The target is Aconitase B HEAT-like domain-containing protein.

Target sequence: MLTSYLTLMHAAEENGRPCPKLDVIQTQELIALLMNPPAFEEPALYELLRDRVESAPSEASQIKRSFLEAVVDEKIFCPLIGKDCASDLLAEMNK

Starting minibinder sequence: SRVIEEFRRVLRRARRERGRDPSKLNRKSLLIVLVIEEEVGPLTPEEQRLREEGMKIVQDIVAKGRASDESWNRVLDLFERLLDAVERRAS

Modelled complex:
């Protein structure tokens, strides 16, 4: 659950500890929200996708990559993340 | 409830913080609005209006990369009103 992730992130920040990364399920939920975002929450959702998904190699990173590739290839439409933005995010992941 | 009290603490701390970090506000705002709806169920029209008005200001602060005293306090006031409304009907 994305709310469970946000609760853990809050607790980690309050205690000065490293914040956990989004797992597979949480990444899928994040992508679903990005595809149909609640009003005005888009910048926070974008930051989570950019910064908080587990790094490669991981199943979560592969889900993020597959989503971004689908946007670049125009197989899906994402209101927040256009083709150019998705391409930039993929380039960041490949470093 | 414990959740509402924790979020009041978050808002009190944000009001006192030096630096007024837009990214931290963004994350805490998302935490509050999503978790409170999960905790108490669907928001009333008044609560939804408070949520949307608050998040609109957060979005503007993030886009500008800074917050005036007025904007910062306004969004915190809106979220406090949201918590008050939710607490009144959840008791």

All structures and binding effects here were computed, not measured, so experiments might show something different.

## Mutant 1: Arg27

Changing binder Arg27 to Tyr made the predicted hold on the target much looser than that of the starting design, the first parent. From helix 2, the arginine had rested against target Met9 and formed a salt bridge with target Glu13, despite lying near the target's Arg52. The mutant could not be placed reliably, perhaps because a neutral ring cannot supply that bridge.

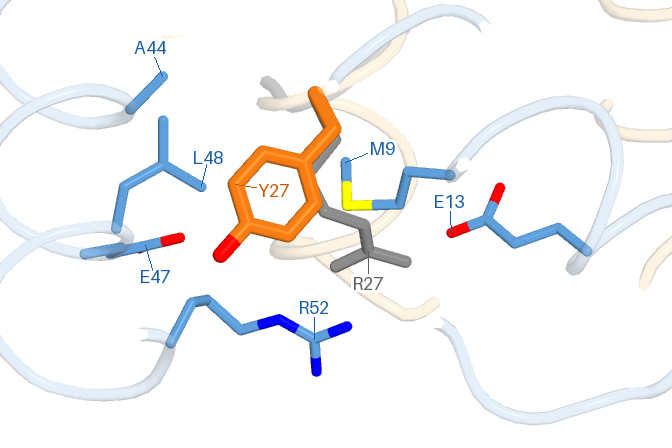
Arg27 to Tyr near target Met9, Glu13 and Arg52, with the old side chain gray, the new one orange and target residues blue. Throughout, dashed lines are the polar contacts of just the one model drawn; the text follows the consensus of the predictions, so the two can differ.

## Mutant 2: Leu31 and Leu34

With Leu31 to Met and Leu34 to Lys, predicted binding strength was higher than for the parent. Met31 preserved the contacts with target Leu6 and His10, while Lys34 kept target Leu6 and added a salt bridge to target Glu41. Binder Arg51 also gained a hydrogen bond to the target's Ala39 backbone. Lysine's long stem and charged tip plausibly suited this mixed surface, though neither replacement was tested alone. Both were carried forward.

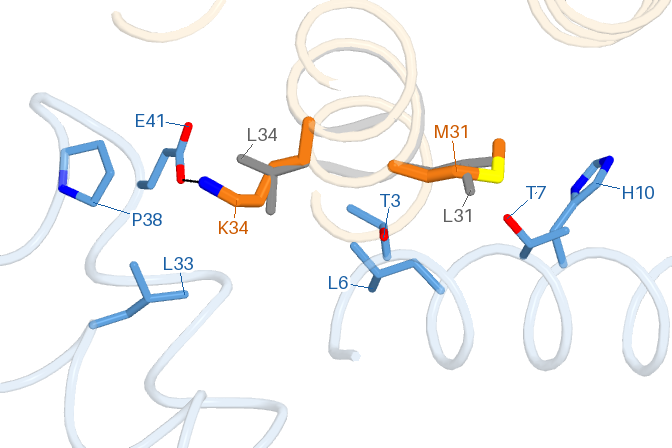
Leu31 to Met and Leu34 to Lys beside target Leu6, His10 and Glu41.

## Mutant 3: Asn26 and Gln59

Calculations indicated that Asn26 to Trp with Gln59 to Lys strongly disfavored complex formation. Asn26 had touched target Ala44 and hydrogen-bonded to target Glu47, while Gln59 had met the target's Phe40, Glu42 and Pro43. No dependable complex emerged. Tryptophan may have been too bulky here, but the two effects could not be separated.

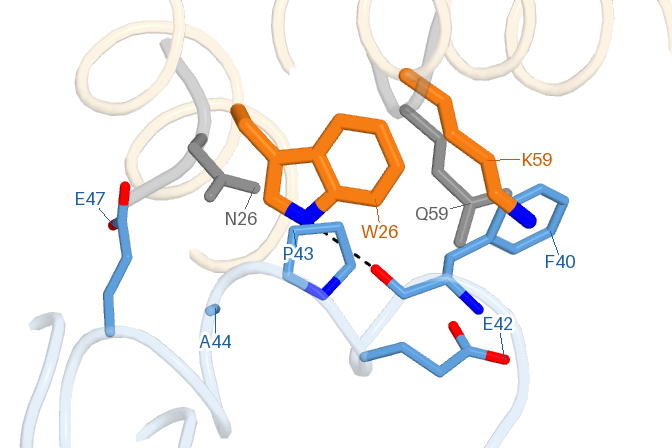
Asn26 to Trp and Gln59 to Lys near target Phe40, Pro43, Ala44 and Glu47.

## Mutant 4: Arg27 and Glu52

Arg27 to Lys with Glu52 to Phe appeared highly detrimental to predicted binding. In the parent, Arg27 bridged to target Glu13 and binder Glu52 lay against target Phe40; the mutant's placement was uncertain. Lysine keeps the charge but lacks arginine's reach and broad hydrogen-bonding head, which may have mattered, as may the new phenylalanine.

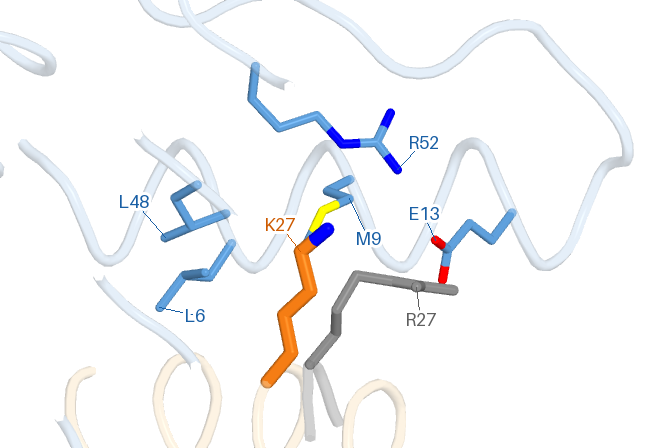
Arg27 to Lys, overlaid on the parent's pose, near target Met9 and Glu13.

## Mutant 5: Met31

Changing Met31 to Ser left the modelled grip far looser. Methionine had covered target Leu6 and His10, and without it no clear binding arrangement was found. A short polar side chain probably could not fill the space that both leucine and methionine had occupied.

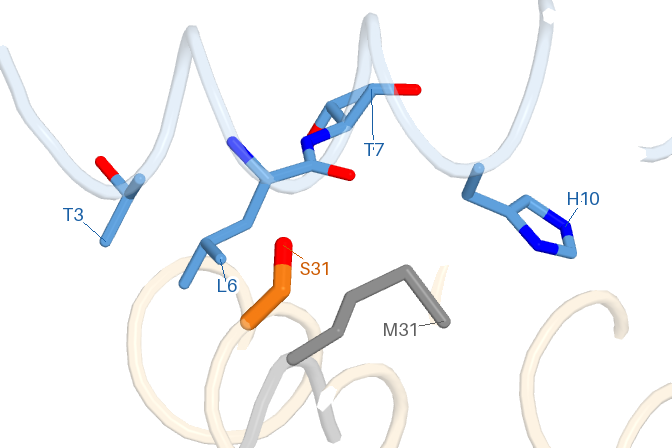
Met31 to Ser, overlaid on the parent's pose, beside target Leu6 and His10.

## Mutant 6: Arg27

Computed binding strength for the Arg27 to Glu mutant was far below the parent's. The replacement put a negative charge where arginine had paired with target Glu13 and touched target Met9. Repulsion was a likely cause, although there was no trustworthy structure to confirm it.

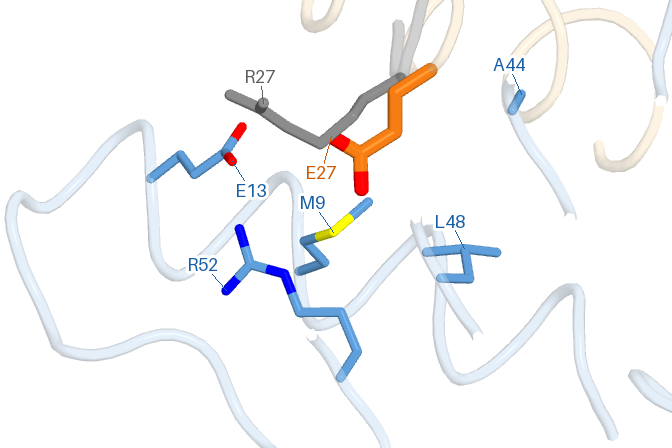
Arg27 to Glu, overlaid on the parent's pose, near target Met9 and Glu13.

## Mutant 7: Leu30

In the calculations, Leu30 to Ile favored complex formation. Isoleucine kept target Leu6 and Glu41 but gave up target Ala44. Binder Arg27 now reached target Leu6, binder Lys34 moved from that leucine to target Thr3, and binder Gln59 hydrogen-bonded to the target's Phe40 backbone. Binder Asn26 lost its contacts with target Ala44 and Glu47. Branching closer to the backbone may have let the helix settle better against the target. This mutant became the parent.

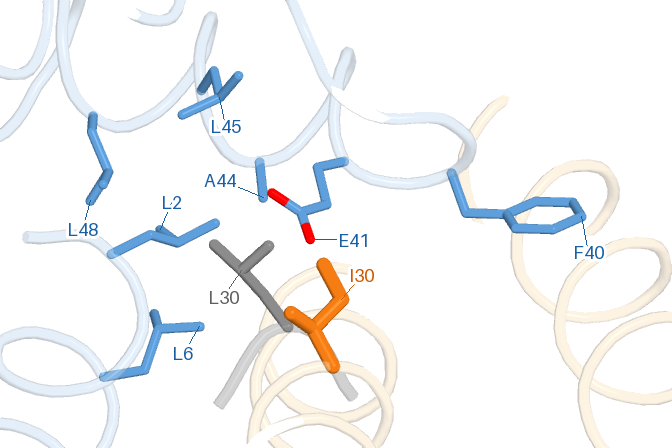
Leu30 to Ile among target Leu2, Leu6, Glu41 and Ala44.

## Mutant 8: Ile30 and Glu37

Ile30 to Leu with Glu37 to Ala looked very harmful to predicted binding. Leucine regained target Ala44 and binder Asn26 recovered its earlier partners, but the contacts gained with isoleucine disappeared. Position 37 had no lasting target contact in either form. The reversal at 30 probably explained part of the loss, and an indirect effect of Ala37 remained possible.

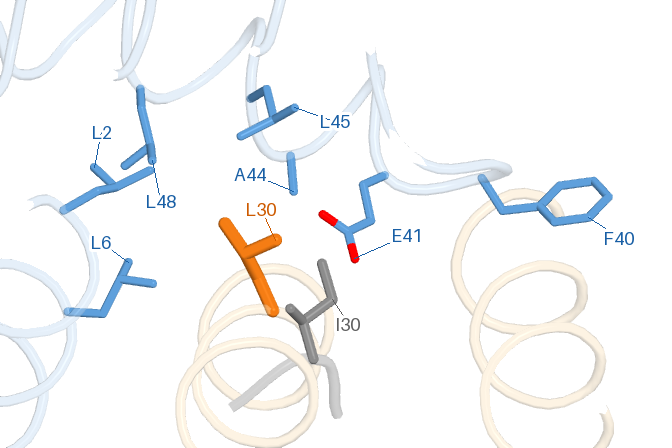
Ile30 to Leu among target Leu6, Glu41 and Ala44.

## Mutant 9: Gln59 and Ala63

Changing Gln59 to Lys and Ala63 to Leu greatly loosened the predicted hold. Gln59 had bonded to the target's Phe40 backbone and lain against that residue and target Pro43, whereas Ala63 had no persistent partner. The mutant's position on the target was unresolved, so lost glutamine contacts could not be distinguished from crowding by the larger leucine.

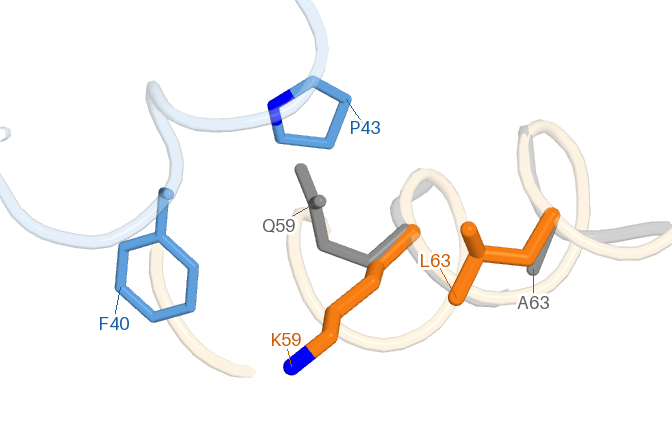
Gln59 to Lys and Ala63 to Leu, overlaid on the parent's pose, near target Phe40 and Pro43.

## Mutant 10: Ser23 and Glu52

With Ser23 to Tyr and Glu52 to Asn, predicted binding strength seemed about level with the parent's. Tyrosine traded serine's hydrogen bond to target Glu47 for packing against that residue and target Pro43, and binder Arg27 gained a salt bridge to the same glutamate. Asn52 only grazed target Phe40, which glutamate had contacted more fully. The new contacts brought no clear advantage, and the parent stayed.

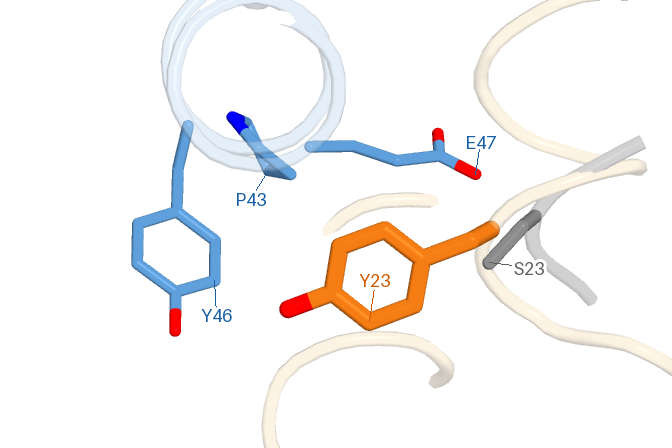
Ser23 to Tyr beside target Pro43, Tyr46 and Glu47.

## Mutant 11: Met31 and Arg51

Modelling indicated that Met31 to Gly with Arg51 to Lys heavily disfavored the complex, leaving no convincing docked arrangement. Arg51 had only brushed target Ala39 and Phe40, whereas Met31 had sat against target Leu6 and His10. Glycine removes that packing and tends to destabilize helices, making it the likelier cause, in line with the serine result.

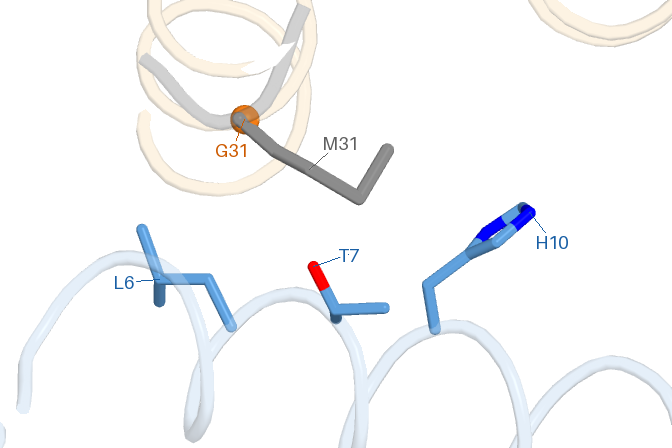
Met31 to Gly, overlaid on the parent's pose, beside target Leu6, Thr7 and His10.

## Mutant 12: Ser23

Ser23 to Tyr alone appeared detrimental to computed binding. The ring again met target Pro43 and Glu47 at the cost of serine's hydrogen bond. Binder Asn26 also reached that proline, and binder Arg27 bridged to that glutamate. The lost bond may have outweighed these additions, but the contacts did not explain why mutant 10 had fared better.

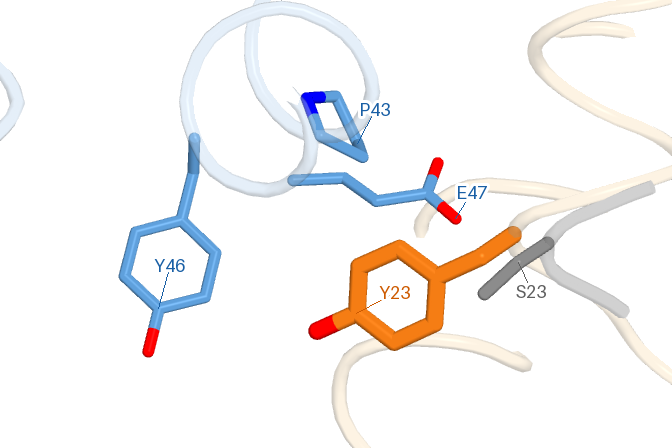
Ser23 to Tyr near target Pro43, Tyr46 and Glu47.

## Mutant 13: Lys28 and Gln48

Changing Lys28 to Ile and Gln48 to Tyr gave a much looser modelled hold. Lys28 had hydrogen-bonded to target His10 and formed a salt bridge with target Glu13; isoleucine did neither. Binder Gln59 also lost target Pro43. Since position 48 made no sustained contact before or after, removal of the lysine's charged tip was the more plausible explanation.

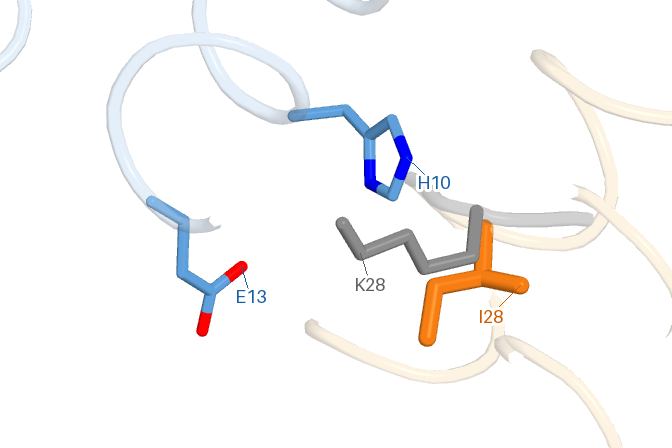
Lys28 to Ile beside target His10 and Glu13.

## Mutant 14: Glu52

Expected binding strength for the Glu52 to Asn mutant was roughly that of the parent, which was retained. The shorter side chain nearly lost touch with target Phe40, suggesting that neither this contact nor the negative charge contributed much in this parent.

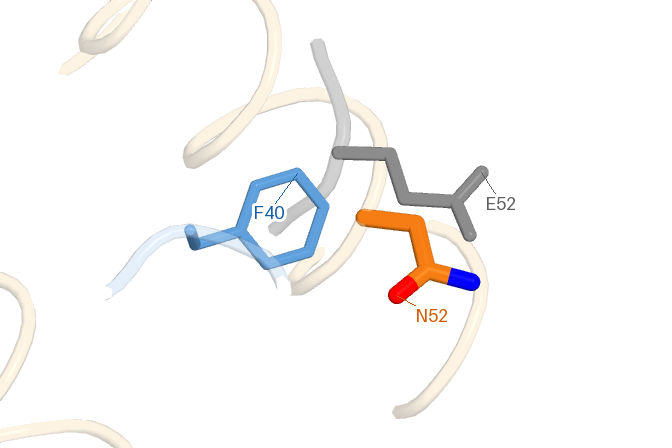
Glu52 to Asn beside target Phe40.

## Mutant 15: Ser23 and Gln59

Calculations indicated that Ser23 to Tyr with Gln59 to Lys favored complex formation. In place of serine's hydrogen bond, Tyr23 lay across target Pro43, Tyr46 and Glu47. Lys59 exchanged glutamine's contacts with target Phe40 and Pro43 for a salt bridge to target Glu42, while binder Asn26 took over the Phe40 backbone bond and touched Pro43. Against this, binder Lys34 lost its bridge to target Glu41, and binder Asp21 approached the like-charged target Glu47.

Tyr23 had been unfavorable alone, and Lys59 had appeared in two poorly performing pairs, so the benefit probably depended on context. Both replacements entered the parent.

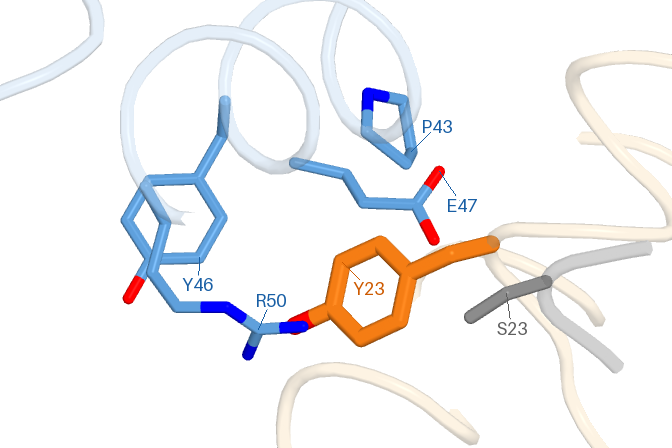
Ser23 to Tyr among target Pro43, Tyr46, Glu47 and Arg50.

## Mutant 16: Ser29 and Ile30

Ser29 to Ala with Ile30 to Leu appeared severely detrimental to predicted binding. Position 29 had no stable target contact either way. Leucine kept target Leu6 and Glu41 but touched target Phe40 instead of Leu2, and binder Asn26 lost its bonds to the target's backbone at Phe40 and Ala44. A new bridge from binder Lys24 to target Glu13 did not compensate. Side-chain shape at 30 again seemed to influence how its neighbors sat.

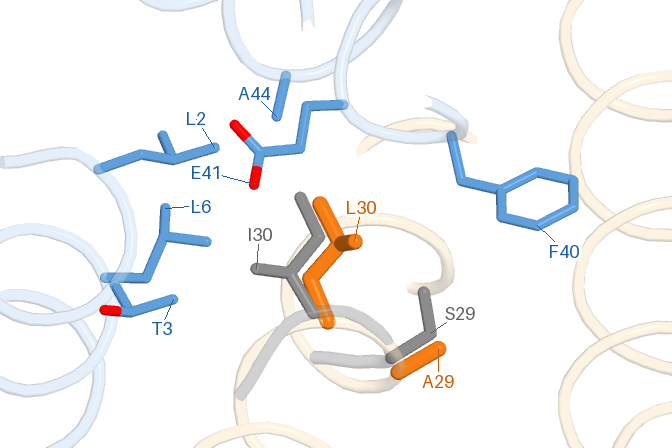
Ser29 to Ala and Ile30 to Leu near target Leu2, Leu6, Phe40 and Glu41.

## Mutant 17: Gln48 and Arg51

Changing Gln48 to Arg and Arg51 to Ile loosened the computed hold. In this parent, Arg51 leaned on target Phe40 and Gln48 skimmed it, but neither new residue kept a regular contact. Binder Lys56 and Lys59 met the ring instead, while binder Arg27 lost its packing with target Glu47 and binder Met55 left target Pro43. Helix 3 may have shifted to a less suitable fit.

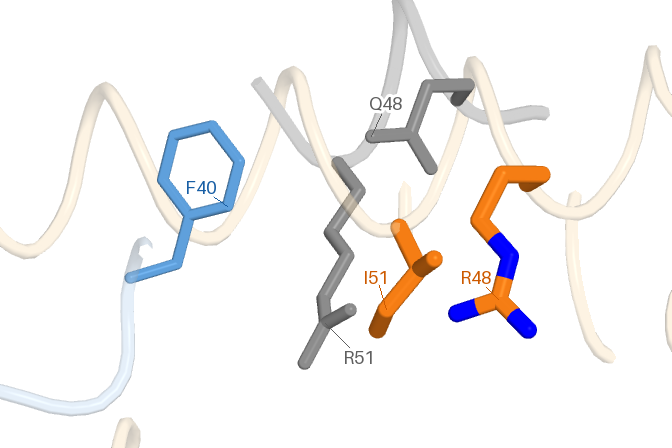
Gln48 to Arg and Arg51 to Ile near target Phe40.

## Mutant 18: Tyr23 and Glu52

With Tyr23 to Asn and Glu52 to Asp, predicted binding strength fell far below the parent's. Asn23 retained target Glu47 but lost target Pro43 and Tyr46, and Asp52 scarcely reached target Phe40. Binder Asn26 also let go of the target's Phe40 backbone and Pro43. Because shortening residue 52 had been tolerated earlier, the missing ring was the likelier cause, though aspartate was never tested alone.

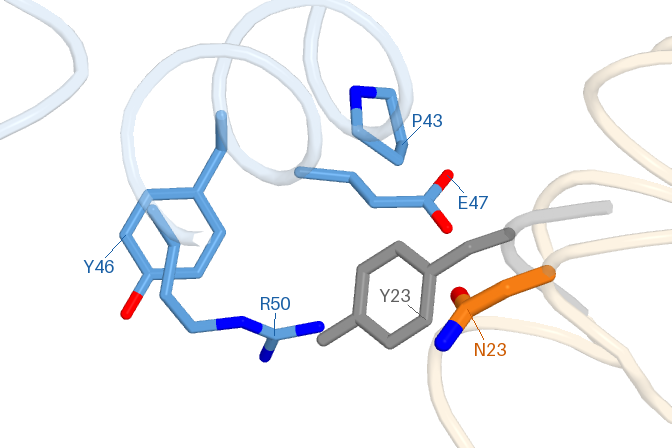
Tyr23 to Asn beside target Pro43, Tyr46 and Glu47.

## What the predictions favored

Mutant 15 was the best design overall, with far better predicted binding than the start. It carried Ser23 to Tyr, Leu30 to Ile, Leu31 to Met, Leu34 to Lys and Gln59 to Lys.

Final sequence: SRVIEEFRRVLRRARRERGRDPYKLNRKSIMIVKVIEEEVGPLTPEEQRLREEGMKIVKDIVAKGRASDESWNRVLDLFERLLDAVERRAS

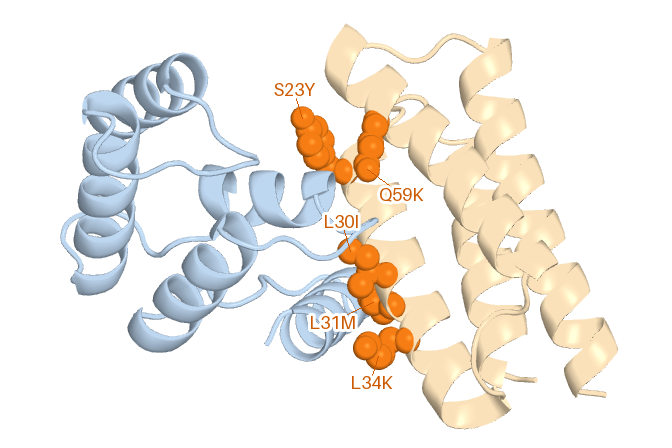
The final complex, with the target pale blue, the binder pale orange and side chains that differ from the start as orange spheres.

The predictions favored a hydrophobic center on binder helix 2, with Ile30 against target Leu2, Leu6 and Glu41, and Met31 against target Leu6, Thr7 and His10. Isoleucine at 30 was the only gain isolated by a single replacement. Beside this center they favored positive side chains, with Arg27 and Lys28 both pairing with target Glu13 and Arg27 also reaching target Glu47. Lys34 ended against target Thr3, so its earlier salt bridge seemed dispensable.

Along the target's Phe40 to Glu47 stretch, the favored arrangement combined an aromatic ring at binder position 23 with lysine at 59 facing target Glu42. A small polar Asn26 bonded to the target's backbone, and the binder's long Arg51 and Met55 side chains lay against target Phe40. Binder position 52 tolerated asparagine.

The predictions argued against serine or glycine at binder position 31, leucine at 30, and replacing Arg27. On weaker evidence from paired replacements, they also discouraged removing the charge at 28, adding bulk at 26 or 63, and shortening residue 51. Tyr23 and Lys59 were favored together, and neither was shown to help without the other.